# Substitutions in a minibinder against a Dickeya DUF7878 protein

The target is a DUF7878 domain-containing protein from Dickeya.

Target sequence: MKYISCVQKIKIEYSGLSFGSATTGPQLLSEVEGILIVRFDDEVFLSEDGILLLELAKDLSNWLKIGGDFAYYSMDYEDGPILSFKEAGGFWEVRSSWSEYACNGIDMLAIVNGVESFISSLAFDLKLKNIDVSLSIL

Starting minibinder sequence: GEAAYLRLVGDFTAKVSEGKRRASERPEDTAAVAAAFDAARARSKEGRAEKVRLGLTEKQVDELLEYIDKMADRFDERLERHQEEQRQRQ

The two are predicted to dock like this:
Amino acid sequence: MKYISCVQKIKIEYSGLSFGSATTGPQLLSEVEGILIVRFDDEVFLSEDGILLLELAKDLSNWLKIGGDFAYYSMDYEDGPILSFKEAGGFWEVRSSWSEYACNGIDMLAIVNGVESFISSLAFDLKLKNIDVSLSIL
Amino acid sequence: GEAAYLRLVGDFTAKVSEGKRRASERPEDTAAVAAAFDAARARSKEGRAEKVRLGLTEKQVDELLEYIDKMADRFDERLERHQEEQRQRQ
């Protein structure tokens, strides 16, 4: 495992959104998918296709409310979480079982900003497709 | 009403998350994966039996069950792919 320190910014992004037939309800969790892209200071840390982006967004939204460590698992991937955040001594580690890199020593605020930007971007893109999702219900 | 509904959704989410964790970390234990998804199904069916008290619609319960079924299908497809790769290597 290679560690990257002094990371100032984490970006959680996506591309290639695809949809099923649902426009409301929990069916959206299994139908909204795309390529998940995570960057540390603009360098790609993780790029994985077939990620249920709305499911990820729901789990991240819940993490914003309750705090603590975070781990997101995909049914399409094995060998551990696709994305995880773990606290160590007041600073944070960001990892993926599908990356040889990990970020350590990052401030929680940098993670929160990346998460909030991802959720807002996805909600906006879904609304442009007439999919109005309340993450508090999902 | 609302408090009972939020409790159901929370229990459901936790059971689905446990199934996903088991499928990721110990995919060979297919019974344990199935048990986690069966627990989520059972919790959703309790909502159907008590929909008036819990404030659920029949559509909401059906949608929860369909979501679980899709997750189970994704696991089955991954397991079949893995097993085929193992046979081809032997």

Every structure and every verdict on binding here is computationally predicted, and none has been measured.

## Candidate 1

R21->L + P27->H has a negative predicted effect, so the starting design remains the incumbent. In that design, R21 on binder helix 1 rests against target Y73, and P27 on helix 2 grazes target E78. Leucine shortens the reach toward Y73, and histidine removes proline's backbone constraint. Either could matter, but the candidate cannot be placed reliably, so its new contacts are unknown.

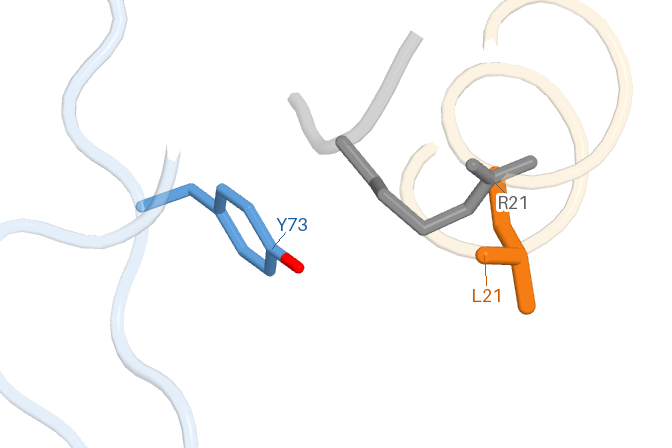
R21->L with the candidate laid onto the earlier pose, showing the old side chain in gray, the new in orange and target Y73 in blue. Each close-up shows one of several predicted models, with close polar atoms joined by dashes; the text counts only contacts that most of the models share.

## Candidate 2

S17->E + K70->R is predicted to be severely damaging and yields no dependable binding pose. Binder K70, on helix 3, lies against target S30 and forms a salt bridge with E31, while S17 on helix 1 has no lasting contact. Arginine keeps the charge but changes its geometry, and glutamate adds negative charge to a binder facing an acidic site. Either may be responsible.

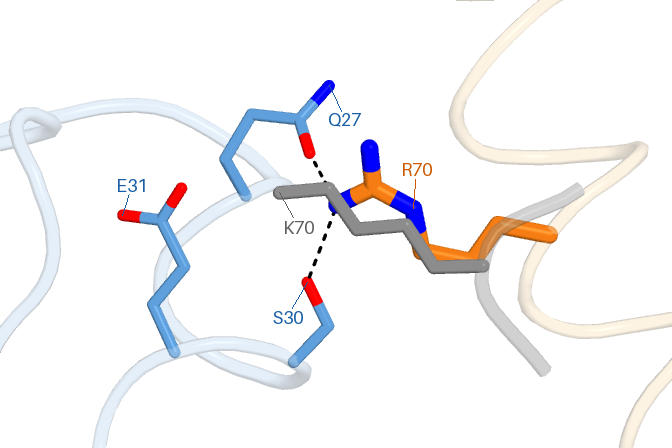
K70->R with target Q27, S30 and E31.

## Candidate 3

D76->N + R78->A is predicted to be tolerated, but is not carried forward. Binder position 76 makes no steady contact in either form. Binder R78 lies along the target loop from M75 to E78 and hydrogen-bonds to its backbone, whereas alanine only brushes it. New contacts may compensate: binder A23 and L79 meet target Y77, and binder S24 bonds to the backbone of target E78.

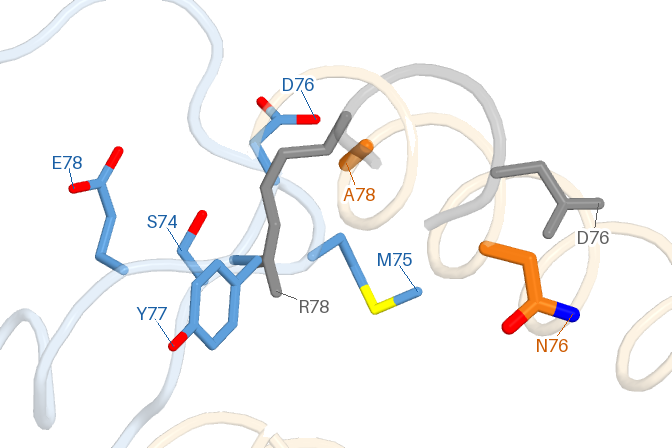
Binder R78->A + D76->N with target S74, M75, D76, Y77 and E78.

## Candidate 4

With F37->V + Y67->F, the modelled interface deteriorates sharply, and no trustworthy pose emerges. In the incumbent, F37 on helix 2 touches target M75, while Y67 on helix 3 sits against target L29 and S30 and hydrogen-bonds to E55. Valine offers less hydrophobic surface, and phenylalanine lacks tyrosine's hydroxyl. Both are plausible costs.

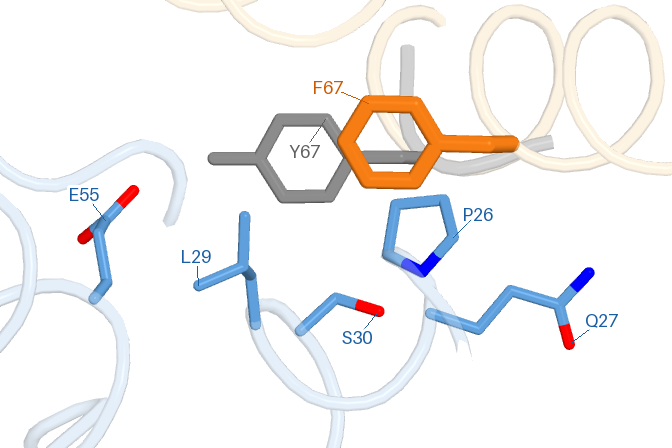
Y67->F with target P26, Q27, L29, S30 and E55.

## Candidate 5

The predicted effect of E63->R + R78->K is strongly negative, leaving the binder's placement uncertain. On helix 3, the first substitution reverses a charge beside target P26, and the second removes the guanidinium group near the backbone of target M75 and Y77. Since alanine at 78 is tolerated in candidate 3, loss of that arginine alone seems an insufficient explanation.

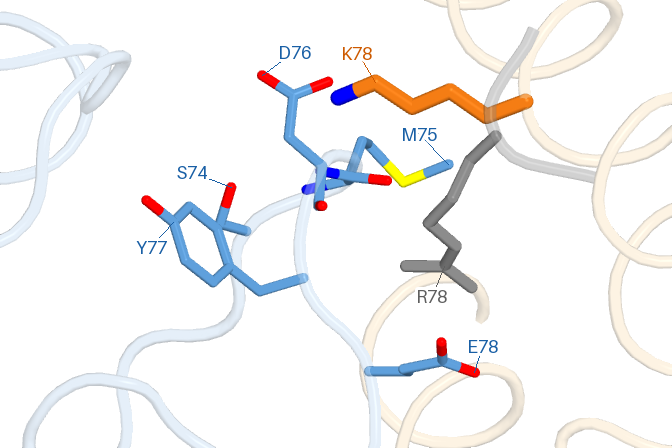
R78->K laid onto the earlier pose, with target S74 through E78.

## Candidate 6

With K15->F + S17->A, the modelled interface improves greatly, and this candidate becomes the incumbent. Neither helix 1 position contacts the target steadily, before or after. Elsewhere, binder E63 gains a hydrogen bond to target T24, binder K70 meets target Q27, and binder R81 forms a salt bridge with target D76. Binder S24, L64 and Y67 give up contacts with target G80, P26 and L29, respectively.

The benefit is presumably indirect. Alanine favors a helix more than serine does, and phenylalanine might alter how the helices fit together, but their contributions cannot be separated.

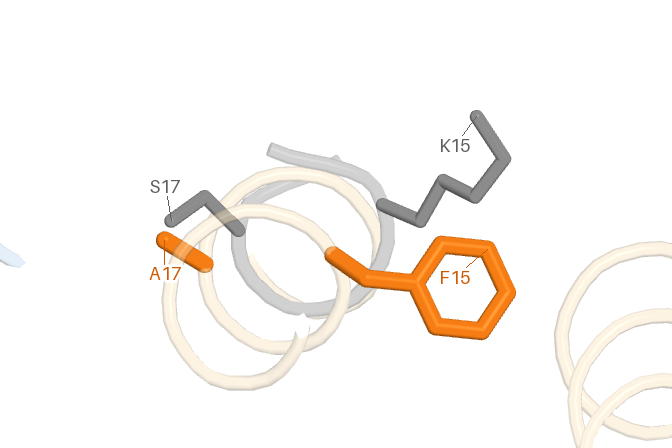
S17->A + K15->F, with no target residue close enough to draw.

## Candidate 7

R74->K + F75->Y is predicted to be highly damaging relative to the new incumbent. Both helix 3 positions still touch target M75, but lysine fails to keep arginine's salt bridge to target D76, and binder E63 loses its bond to target T24. Lysine's shorter reach may be the problem, as may tyrosine's polar hydroxyl near a hydrophobic contact.

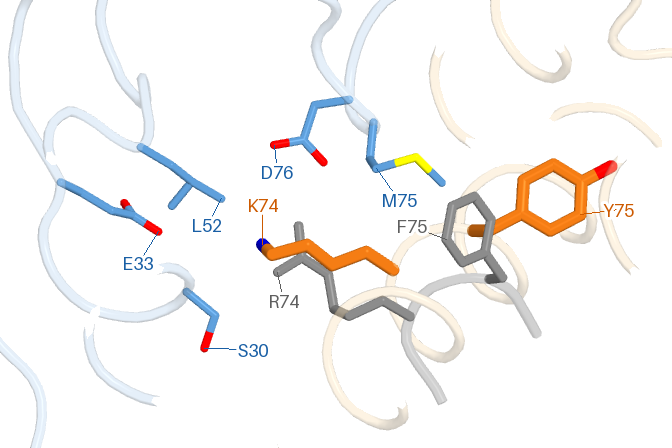
R74->K + F75->Y with target S30, E33, L52, M75 and D76.

## Candidate 8

For E63->Y + Y67->K, the predicted effect is strongly negative, with no reliable docking arrangement. The incumbent's E63 hydrogen-bonds to target T24, and its Y67 leans on target P26. A bulky ring at 63 may fit poorly beside that loop, while a charged, flexible lysine is probably a poor replacement for an aromatic face against proline.

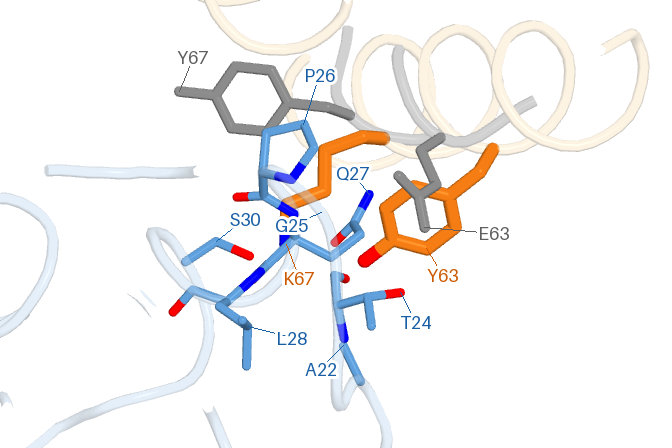
Y67->K + E63->Y laid onto the earlier pose, with target residues including T24, G25, P26 and Q27.

## Candidate 9

E25->L + R81->K leaves the modelled interface about as good as before, and the incumbent stays. On helix 1, leucine keeps contact with target Y73 but gives up glutamate's hydrogen bond. On helix 3, lysine loses the salt bridge to target D76 and only skims that residue. Both polar interactions appear dispensable here, though a regained contact between binder Y67 and target L29 may offset their loss.

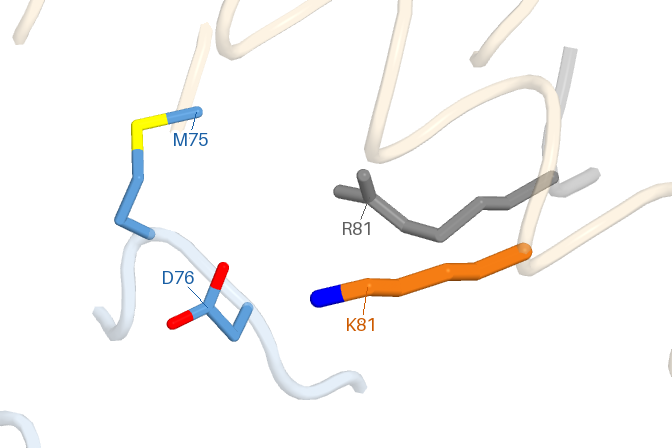
R81->K with target M75 and D76.

## Candidate 10

S24->A + E63->Q is predicted to be very damaging. Alanine still touches target Y73 but lacks the hydroxyl that bonds to the backbone of target Y77, and neighboring binder E25 loses its hold on Y73. Glutamine at 63 preserves the bond to target T24 and touches Q27. This suggests trouble at the end of helix 1, although removing the charge at 63 could also contribute.

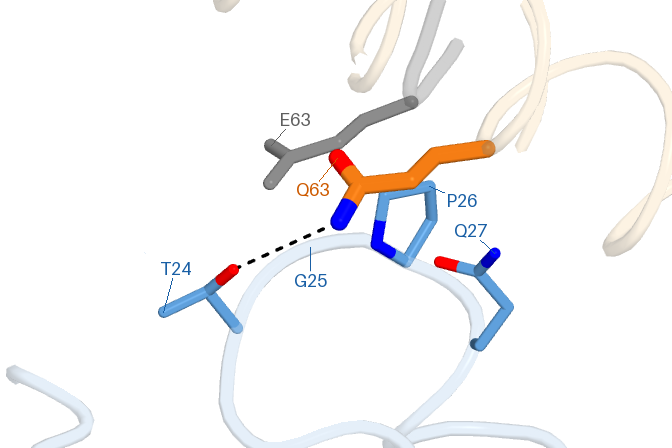
E63->Q with target T24, G25, P26 and Q27.

## Candidate 11

After Y5->L + E66->Q, the modelled interface deteriorates markedly. Leucine, early in helix 1, engages target P26 more fully than tyrosine does, but glutamine on helix 3 loses a backbone hydrogen bond and most contact with target Q27. The whole pose shifts: binder F12, T13 and V16 meet target M75, while binder K20 loses its bonds to target E55 and Y73. The added hydrophobic contact apparently cannot replace those polar anchors.

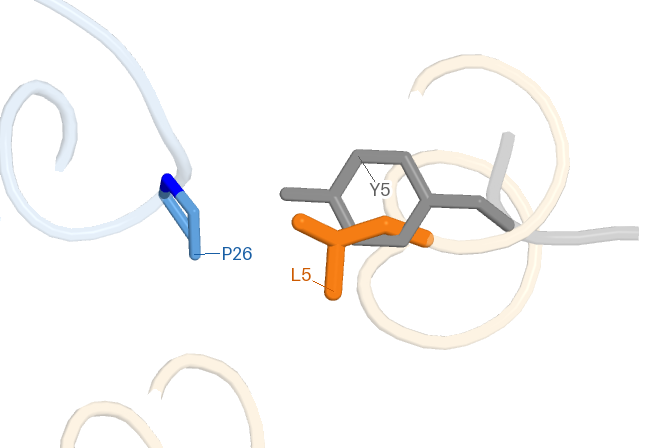
Y5->L beside target P26, with the old binder laid onto the new pose.

## Candidate 12

E66->K + R81->A has a large negative predicted effect. Lysine scarcely reaches target Q27, losing the backbone hydrogen bond there, and alanine abandons target D76. The bond from binder E63 to target T24 also disappears. Because candidate 9 tolerates losing the R81 salt bridge, position 66 is the likelier cause, though alanine also removes a positive charge that lysine retains at 81.

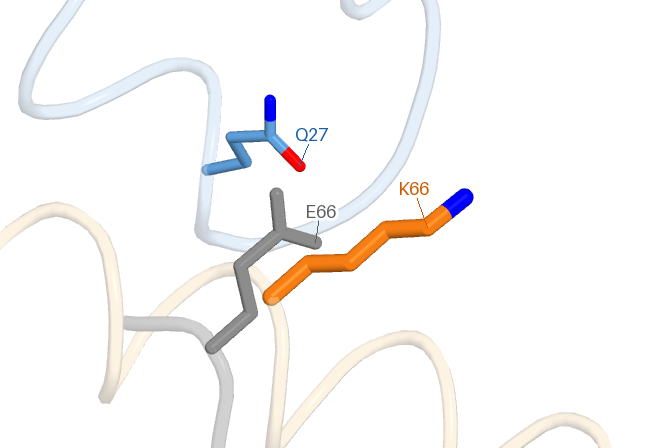
E66->K with target Q27.

## Candidate 13

H82->R + E85->R is predicted to be advantageous, and both substitutions join K15->F + S17->A in the incumbent. These positions lie late in helix 3, facing target E78. Before the change, binder H82 hydrogen-bonds to that glutamate, while binder E85 puts a like charge beside it. Afterward, each arginine forms a salt bridge with it. Turning repulsion into attraction plausibly explains the gain, though neither substitution is tested alone. Binder K20 also picks up contact with target S74, and binder Y67 with target L29.

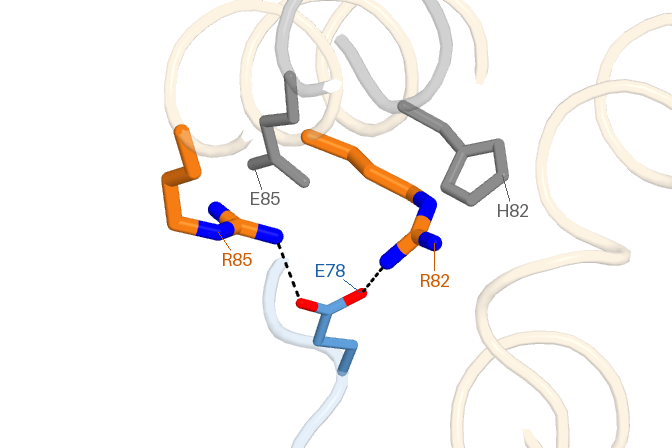
H82->R + E85->R with target E78.

## Candidate 14

Y67->W + R74->F makes the modelled interface deteriorate severely, and no convincing pose remains. The incumbent's Y67 fits against target P26, Q27 and L29. Its R74 pairs with target E33 and D76, bonds to the S30 backbone and lies against L52 and M75. Phenylalanine could supply only the nonpolar part of that role, and tryptophan may be too large at 67.

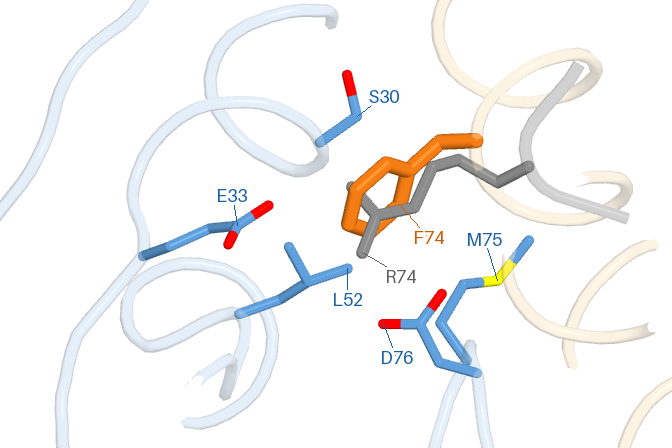
R74->F laid onto the earlier pose, with target S30, E33, L52, M75 and D76.

## Candidate 15

The predicted effect of K20->F + E63->L is heavily negative, and the binder finds no well-defined placement. Binder K20 ordinarily forms a salt bridge with target E55 and bonds to the Y73 backbone, while binder E63 bonds to target T24. Neither hydrophobic side chain can make these interactions, so the pair probably removes anchors from helices 1 and 3 together.

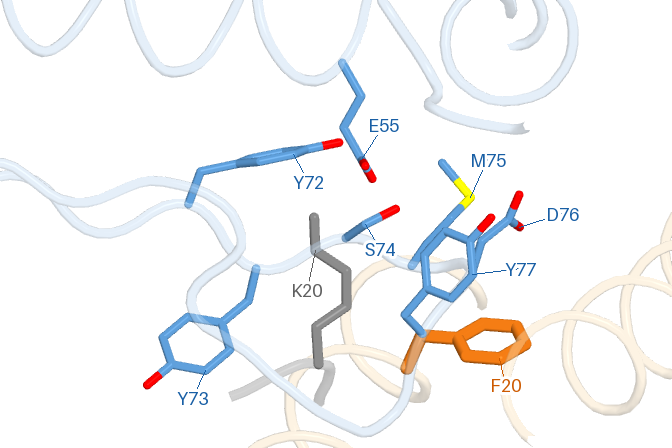
K20->F with target E55 and Y72 through Y77.

## Candidate 16

P27->K + Y67->V is predicted to be seriously damaging, with a pose too uncertain to interpret. Binder P27 touches target E78 in the incumbent, so lysine might seem a good match, but proline may also help shape the start of helix 2. Valine is short and less suited to helices, and probably cannot cover target P26, Q27 and L29 as tyrosine does.

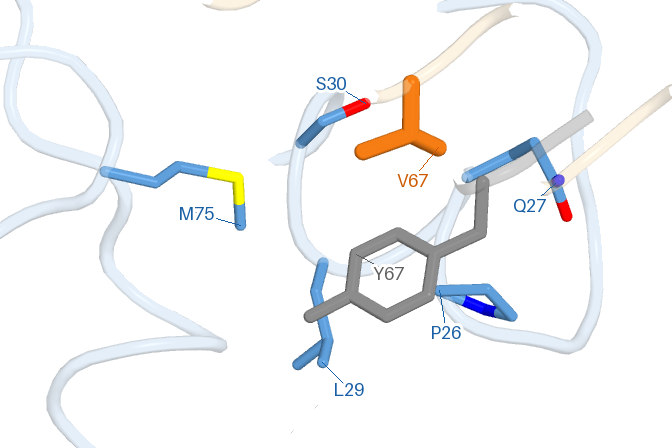
Y67->V with target P26, Q27, L29, S30 and M75.

## Candidate 17

With S24->A + M71->R, the modelled interface deteriorates steeply, leaving no credible pose. The incumbent's M71, on helix 3, nestles against target S30 and M75, where arginine may force a charge into a snug, partly hydrophobic space. Binder S24 touches target Y73, and its replacement also features in the poorly performing candidate 10, so arginine cannot take all the blame.

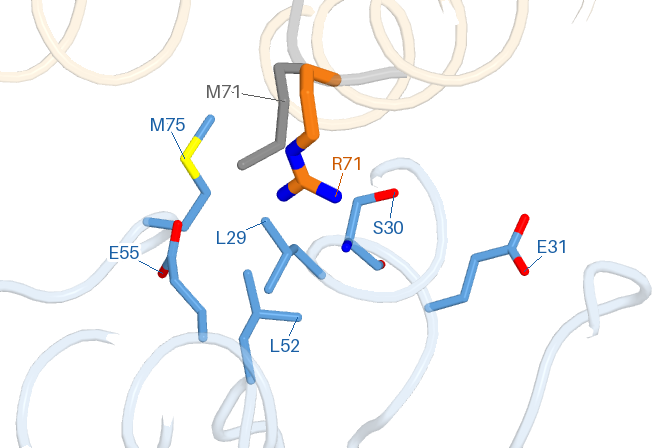
M71->R laid onto the earlier pose, with target L29, S30, E31, L52, E55 and M75.

## Candidate 18

E2->Y + R78->K has a strongly negative predicted effect. Tyrosine, at a previously uninvolved helix 1 position, just grazes target S136. Lysine keeps contact with target M75 and D76 and adds a salt bridge to D76, but loses arginine's bonds to the backbone of target S74, M75 and Y77. Binder E63 also releases target T24. Perhaps lysine loses the backbone bonds without allowing the compensation seen with alanine, although candidate 3 comes from a different incumbent.

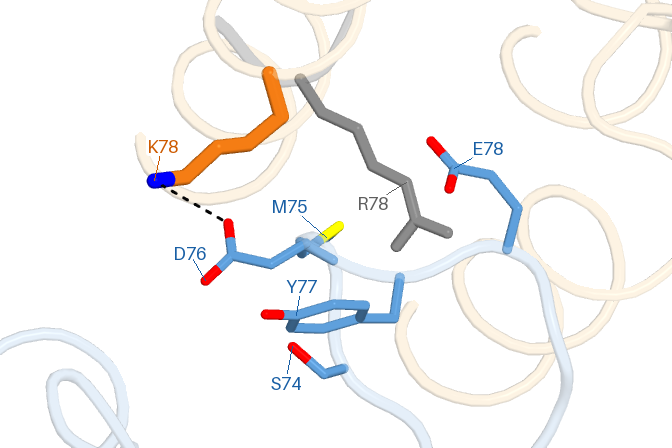
R78->K with target S74, M75, D76, Y77 and E78.

## Candidate 19

E25->W + K59->Y is predicted to be tolerated but does not displace the incumbent. Tryptophan keeps a hydrogen bond to target Y73 and extends onto G80 and P81, while tyrosine on helix 3 preserves lysine's bond to target T24. Binder S24 gains bonds to the backbone of target D79 and G80. The contacts do not explain why these additions bring no clear benefit.

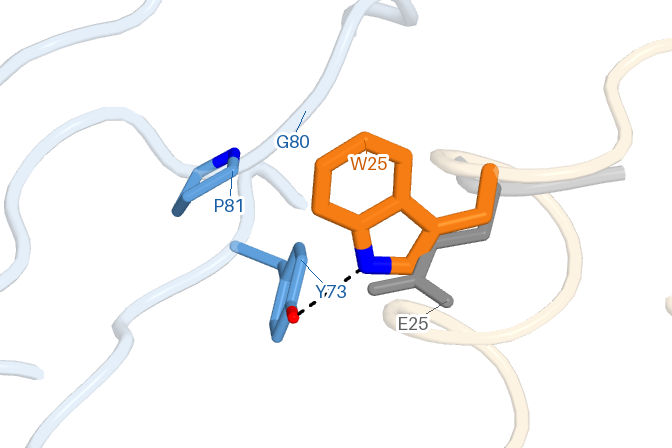
E25->W with target Y73, G80 and P81.

## The resulting design and its lessons

The best design is candidate 13, carrying K15->F + S17->A + H82->R + E85->R. Its interface is modelled with confidence and is predicted to be far better than the starting one.

Final sequence: GEAAYLRLVGDFTAFVAEGKRRASERPEDTAAVAAAFDAARARSKEGRAEKVRLGLTEKQVDELLEYIDKMADRFDERLERRQERQRQRQ

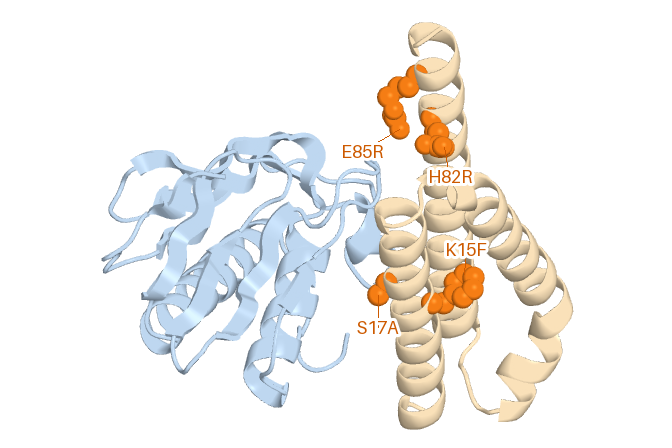
The whole final complex, with the target in pale blue, the binder in pale orange and side chains that differ from the start as orange spheres.

The predictions favor a binder that meets this target's acidic residues with positive charge. Binder K20 pairs with target E55, K70 with target E31, R74 with target E33 and D76, and R82 and R85 with target E78. Binder R78 grips the target's loop backbone. Arginine appears preferable to lysine at 74 and 78, although alanine at 78 is tolerated in the starting background.

Among these charges, the models favor nonpolar M71 and F75 against target M75, and tyrosine at 67 against target P26, Q27 and L29. They also favor keeping binder S24, E63 and E66, with phenylalanine at 15 and alanine at 17 together away from direct contact. Binder positions 25, 59 and 81 appear more permissive, accepting leucine or tryptophan, tyrosine, and lysine, respectively.

Because the substitutions come in pairs, these preferences remain inferences. The predictions argue against making the polar anchors at binder positions 20, 63 and 74 hydrophobic, placing charge at 67 or 71, and assuming that a conservative swap is harmless.